Scientist: The site on FAD assembly factor SdhE, from Hyphomicrobiales, mixes acidic side chains with hydrophobic ones. How does a binder cover the greasy parts without stranding charges away from water? Here are the sequences.

Target: MDYLLGRFAEQAVDSMNSDEIAVLERLIDMQDPEIELSVYEGYSLGDKDLDTLIVLIREFHNFPGTRQ

Starting minibinder, 82 residues: SPPPELSARKQIILAVVKIWLFSLKVPGDEKAFERFARNELGKVRRLLRKSAALRELALRFGRRFLKPSPKHFRIFSYLVNQ

Colleague: All the structures and outcomes here are computed, not measured. In the starting model, binder helix 1 runs past target Tyr3, Gly6, Val13 and Ile21, while helix 3 meets target Ile28 and the acids Asp2, Glu25, Asp29 and Asp32. Each variant mutates the running best binder and is compared with it.

Scientist: What happens with Leu14 to Phe and Phe61 to Trp?

Colleague: Predicted binding is greatly reduced, so the start remains the running best. Leu14 in helix 1 originally rests against target Glu10, and Phe61 in helix 3 against target Leu24, Glu25 and Ile28. The variant has no reliable placement. Both side chains grow, so crowding is plausible, but neither can be singled out.

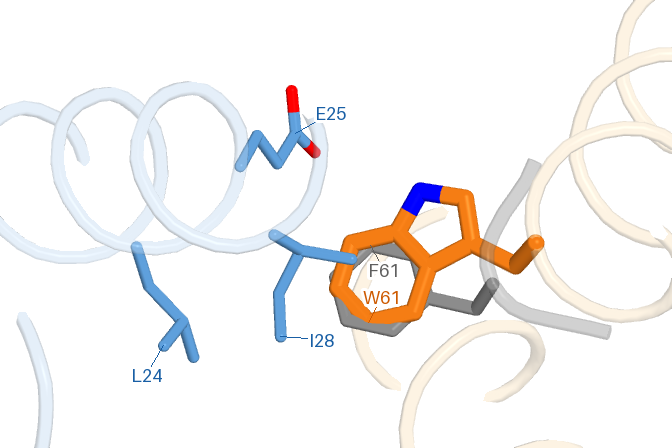
Phe61 to Trp, with the old side chain gray, the new one orange, and target Leu24, Glu25 and Ile28 blue. In every panel, a dashed line is a polar contact in that particular model; some don't hold up in repeat predictions, and the text doesn't count them.

Scientist: And Arg9 to Lys with Tyr78 to Arg?

Colleague: That is a better predicted binder, and both mutations carry forward. In helix 1, Lys9 keeps arginine's salt bridge to target Glu25 and also touches target Ile21. Position 78, in helix 4, makes no lasting target contact either way. The added packing may help, though the mutations are not separated.

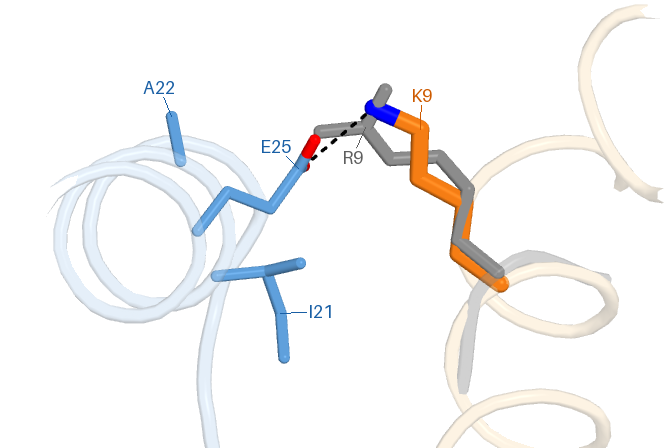
Arg9 to Lys beside target Ile21, Ala22 and Glu25.

Scientist: What about Trp20 to Met, Leu21 to Ser and Arg60 to Pro?

Colleague: Predicted binding is improved, making this the running best. Trp20 covers target Asp2, Tyr3 and Gly6, whereas Met20 touches only Gly6. Ser21 trades packing against target Tyr3 and Glu10 for a hydrogen bond to Arg7. Pro60 gives up salt bridges to target Glu25 and Asp29 and only grazes the surface. Meanwhile, binder Arg64 gains packing and Lys67 a salt bridge with target Asp2. Perhaps the smaller residue at 20 frees that acid, but the contacts do not fully explain the gain.

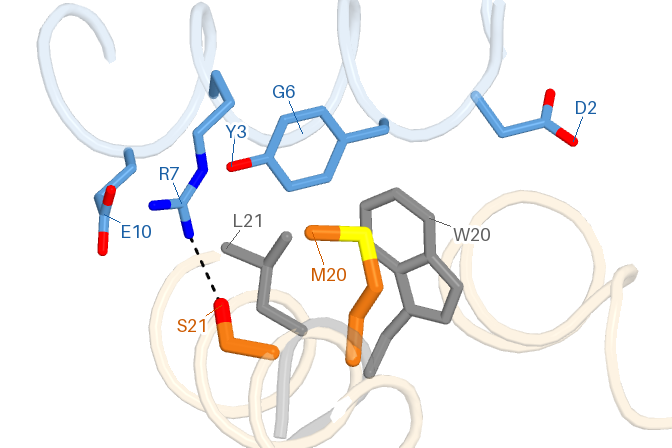
Trp20 to Met and Leu21 to Ser near target Asp2, Tyr3, Gly6, Arg7 and Glu10.

Scientist: How do Ser21 to Leu, Pro60 to Arg and Pro68 to His fare?

Colleague: The variant is predicted to bind better and becomes the running best. Leu21 exchanges the hydrogen bond to target Arg7 for packing against Tyr3. Arg60 again pairs with target Glu25 and Asp29 and hydrogen bonds to the Glu25 backbone. Removing proline may also steady helix 3, since proline lacks the amide hydrogen a helix uses. Loop position 68 has no consistent target contact before or after.

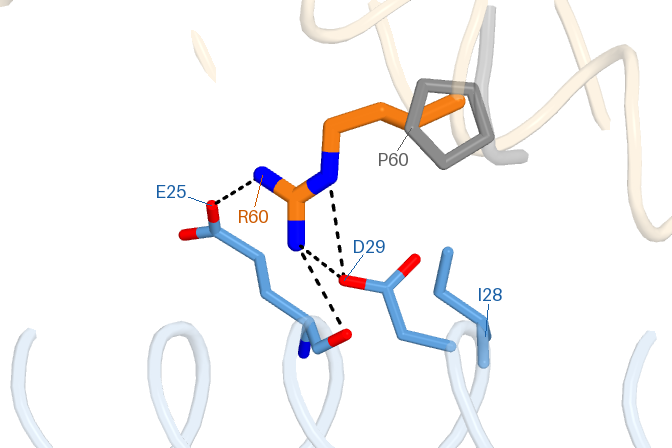
Pro60 to Arg with target Glu25, Ile28 and Asp29.

Scientist: What comes of Leu6 to Tyr and Leu24 to Asp?

Colleague: It is a poorer predicted binder, and neither is kept. At one end of helix 1, Leu6 lies against target Asn17, Ser18 and Ile21, while tyrosine retains only Ser18. At the other, binder Leu24 leans on target Tyr3, which aspartate hardly reaches. Lost hydrophobic packing at either end could account for this.

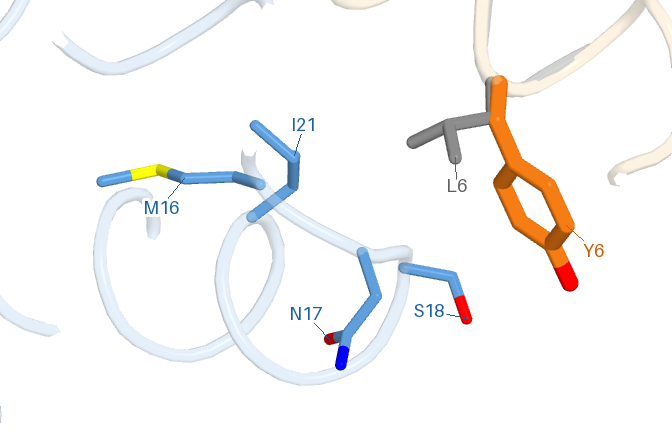
Leu6 to Tyr beside target Met16, Asn17, Ser18 and Ile21.

Scientist: And Met20 to Val with Leu57 to Met?

Colleague: Predicted binding is reduced, so the running best stands. Val20 loses methionine's contact with target Gly6, while position 57 in helix 3 touches target Glu25 either way. Valine may be too short to reach the surface that glycine leaves open, and its branching suits helices less well.

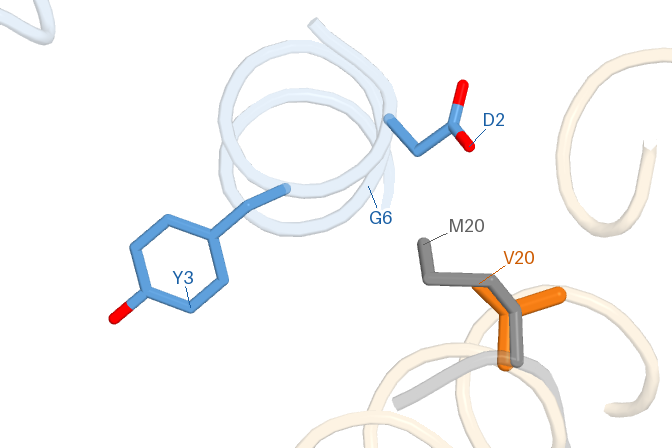
Met20 to Val near target Asp2, Tyr3 and Gly6.

Scientist: What about Met20 to Trp, Glu34 to Lys and Arg64 to Lys?

Colleague: That variant is predicted to bind far worse and is set aside. Arg64, in helix 3, forms salt bridges with target Asp2 and Asp32 and hydrogen bonds to the backbone of Ile28 and Met30. Lysine loses Asp2 and the Ile28 hydrogen bond. Trp20 spreads back over target Asp2 and Tyr3, and binder Lys67 loses its bridge to Asp2. Position 34, in helix 2, stays out of the interface. Covering Asp2 while removing its charged partners may be the cost.

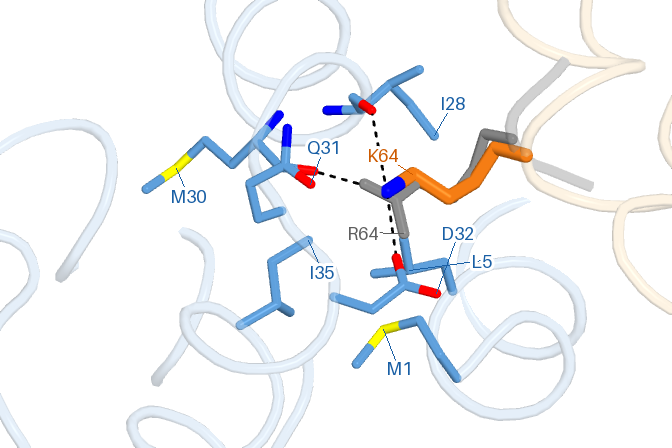
Arg64 to Lys among target Ile28, Met30, Gln31 and Asp32.

Scientist: How about Lys10 to Trp, Leu24 to Trp and Leu57 to Arg?

Colleague: Predicted binding is sharply reduced, and none carries forward. Lys10 in helix 1 lies along target Val13 and Asp14 and donates hydrogen bonds to the backbone of Asp14 and Met16. Tryptophan is unlikely to reproduce that. The leucines against target Tyr3 and Glu25 change too, and without a trustworthy modelled complex, the cause stays open.

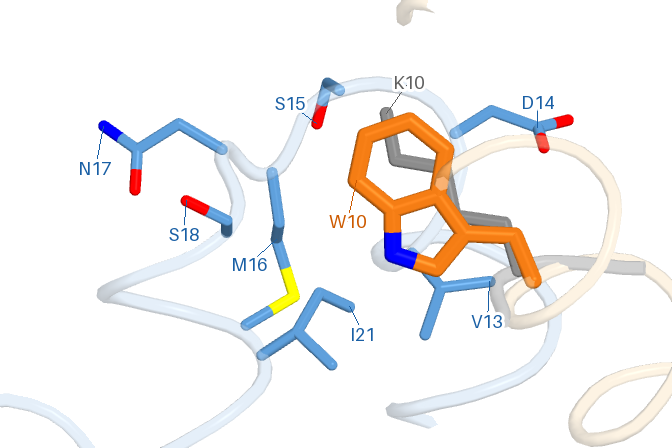
Lys10 to Trp beside target Val13, Asp14, Met16 and Ile21.

Scientist: What do Leu21 to Gln, Arg64 to Trp and Phe65 to Ile do?

Colleague: They give a much poorer predicted binder and are dropped. Trp64 lies against target Asp2, Leu5 and Ile28 but makes none of arginine's salt bridges or hydrogen bonds. Ile65 loses phenylalanine's hold on target Leu5 and Gly6, and Gln21 shifts from target Tyr3 to Gly6. Packing alone seems not to replace the polar network, though any of these changes could contribute.

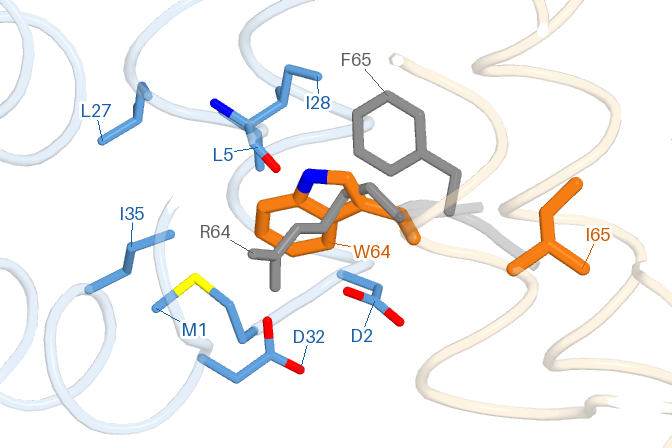
Arg64 to Trp and Phe65 to Ile with target Asp2, Leu5, Ile28 and Asp32.

Scientist: And Leu24 to Phe, Leu57 to Phe and Phe65 to Trp?

Colleague: This is predicted to bind worse, leaving the running best in place. The new phenylalanines touch target Tyr3 and Glu25 as the leucines do, and Trp65 adds target Asp2 and Ala9 to Leu5 and Gly6. The contacts do not explain the decline; touching more of the target need not help.

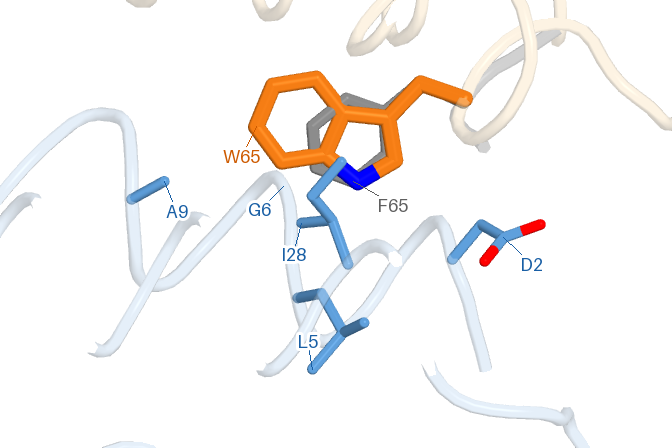
Phe65 to Trp near target Asp2, Leu5, Gly6 and Ala9.

Scientist: What follows from Met20 to Arg, Arg60 to Glu and Phe65 to Val?

Colleague: Predicted binding is greatly reduced, so they are discarded. No dependable arrangement emerges, but Glu60 would face target Glu25 and Asp29, presumably turning attraction into repulsion. Arg20 would bring charge to the packing at target Gly6, and Val65 might fall short of target Leu5.

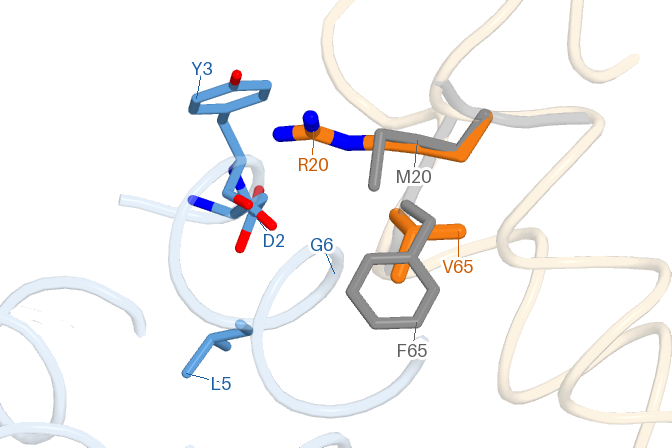
Met20 to Arg and Phe65 to Val, laid onto the earlier design's pose, with target Asp2, Tyr3, Leu5 and Gly6.

Scientist: What about Leu6 to Ser, Arg64 to Gln and Phe65 to Leu?

Colleague: The result is a far poorer predicted binder and is not kept. Its position on the target is uncertain. Neutral glutamine cannot form Arg64's salt bridges to target Asp2 and Asp32, and the smaller residues at 6 and 65 probably cover less of target Ile21 and Leu5, respectively.

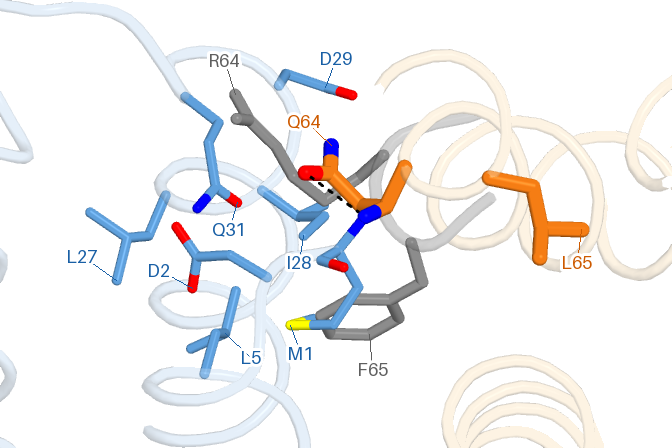
Arg64 to Gln and Phe65 to Leu beside target Asp2, Leu5, Ile28 and Asp29.

Scientist: And Lys10 to Tyr with Phe65 to Met?

Colleague: That variant is predicted to bind much worse, and the running best holds. It finds no convincing fit. Tyrosine removes the ammonium group that bonds to the target backbone at Asp14 and Met16, while methionine removes the ring against target Leu5 and Gly6. Either loss might be responsible.

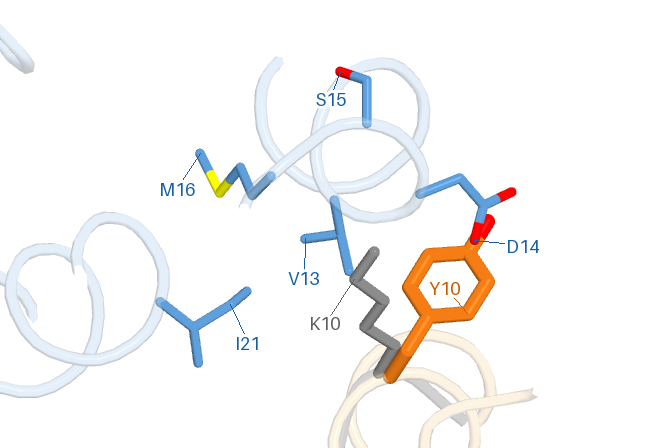
Lys10 to Tyr, laid onto the earlier design's pose, near target Val13, Asp14 and Met16.

Scientist: How do Lys9 to Gly, Ile13 to Lys and Leu57 to Arg fare?

Colleague: Predicted binding is heavily reduced, and none is retained. The modelled complex is too uncertain to read. Glycine would forfeit the salt bridge to target Glu25 and may loosen helix 1. Lys13 would put a charge against hydrophobic target Ile21, where isoleucine sits, and Arg57 replaces the leucine resting on target Glu25.

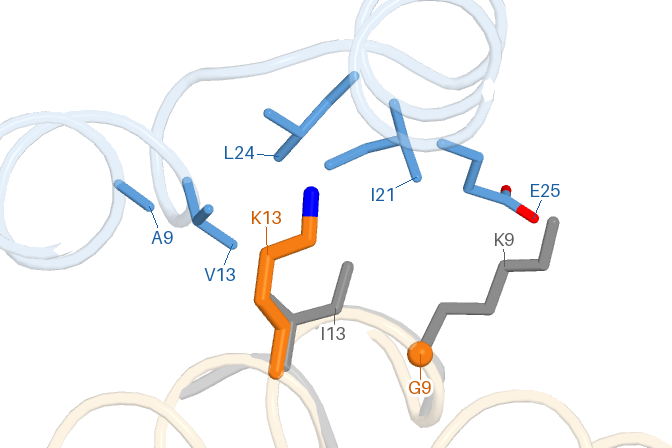
Ile13 to Lys and Lys9 to Gly, laid onto the earlier design's pose, with target Val13, Ile21, Leu24 and Glu25.

Scientist: What happens with Lys10 to Arg, Leu57 to Tyr and Arg64 to Lys?

Colleague: Predicted binding is essentially unchanged, so the running best stays. Arg10 preserves the hydrogen bonds to the target backbone at Asp14 and Met16, and Tyr57 adds one to target Glu25. Lys64 keeps the target Asp32 salt bridge and Ile28 packing but loses Asp2 and the backbone bonds. Lysine at 64 is therefore tolerable in this combination, perhaps because gains elsewhere offset its losses.

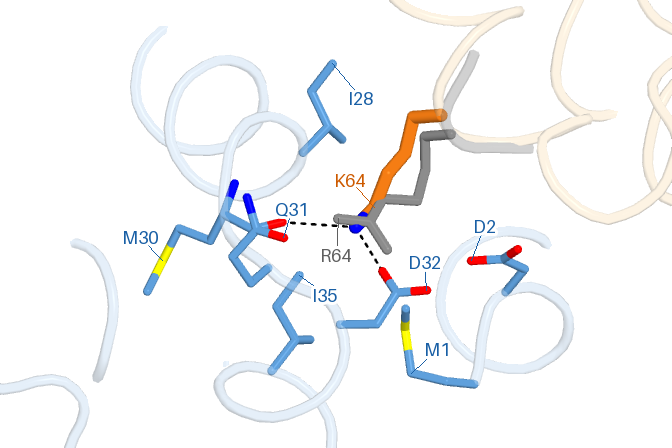
Arg64 to Lys near target Asp2, Ile28, Met30 and Asp32.

Scientist: And Lys10 to Val, Arg60 to Lys and Arg64 to Ile?

Colleague: It is a much poorer predicted binder and is not adopted. No credible bound geometry appears. Lys60 keeps a positive charge for target Glu25 and Asp29, but the side chains of Val10 and Ile64 offer neither charge nor hydrogen bonds, which probably strips polar anchors from both helices.

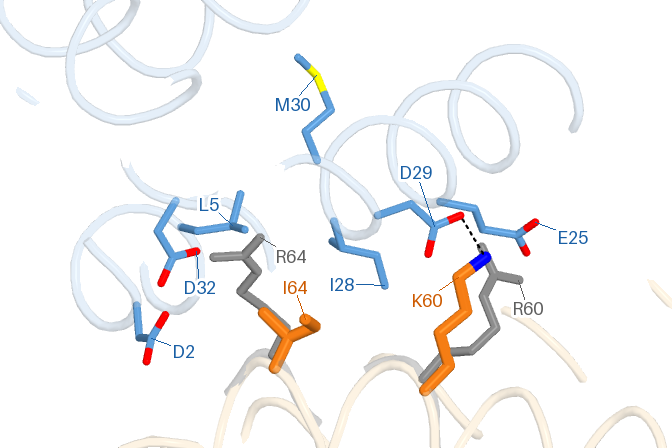
Arg64 to Ile and Arg60 to Lys among target Asp2, Glu25, Ile28, Asp29 and Asp32.

Scientist: Which design is best overall?

Colleague: The one that differs from the start by Arg9 to Lys, Trp20 to Met, Pro68 to His and Tyr78 to Arg. It is predicted to bind far better than the start, with a confidently modelled interface.

Its sequence: SPPPELSAKKQIILAVVKIMLFSLKVPGDEKAFERFARNELGKVRRLLRKSAALRELALRFGRRFLKHSPKHFRIFSRLVNQ

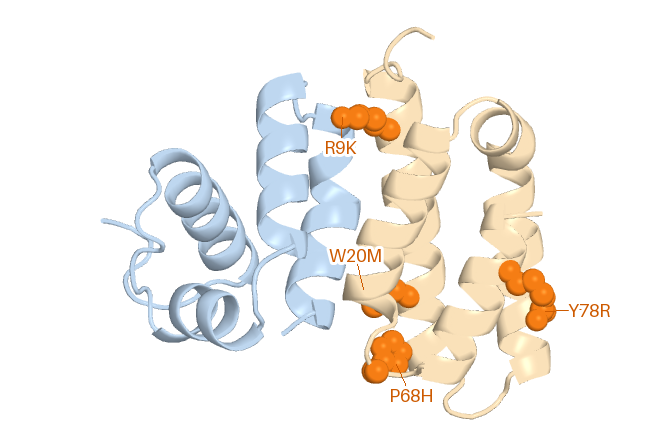
The whole final complex, with the target pale blue, the binder pale orange and side chains that differ from the start as orange spheres.

Scientist: So what does this target want from a binder?

Colleague: The predictions favor long, positive side chains around a moderately sized hydrophobic core. Lysine or arginine at binder position 10 bonds to the target backbone. Binder Lys9 and Arg60 meet target Glu25, with Arg60 also reaching Asp29, while binder Arg64 and Lys67 pair with target Asp2 and Asp32.

For packing, they favor binder Leu6 and Ile13 against target Ile21, binder Leu14 and Val17 along target Glu10, binder Met20 over target Gly6, and binder Leu21 and Leu24 against target Tyr3. Binder Phe61 and Phe65 cover target Ile28 and Leu5, respectively.

They disfavor uncharged residues at binder positions 10 and 64, an acid at 60, new charges in the packing face, bulkier aromatics there, and loss of the ring at 65. Because the mutations come in groups, each preference is an inference from combinations.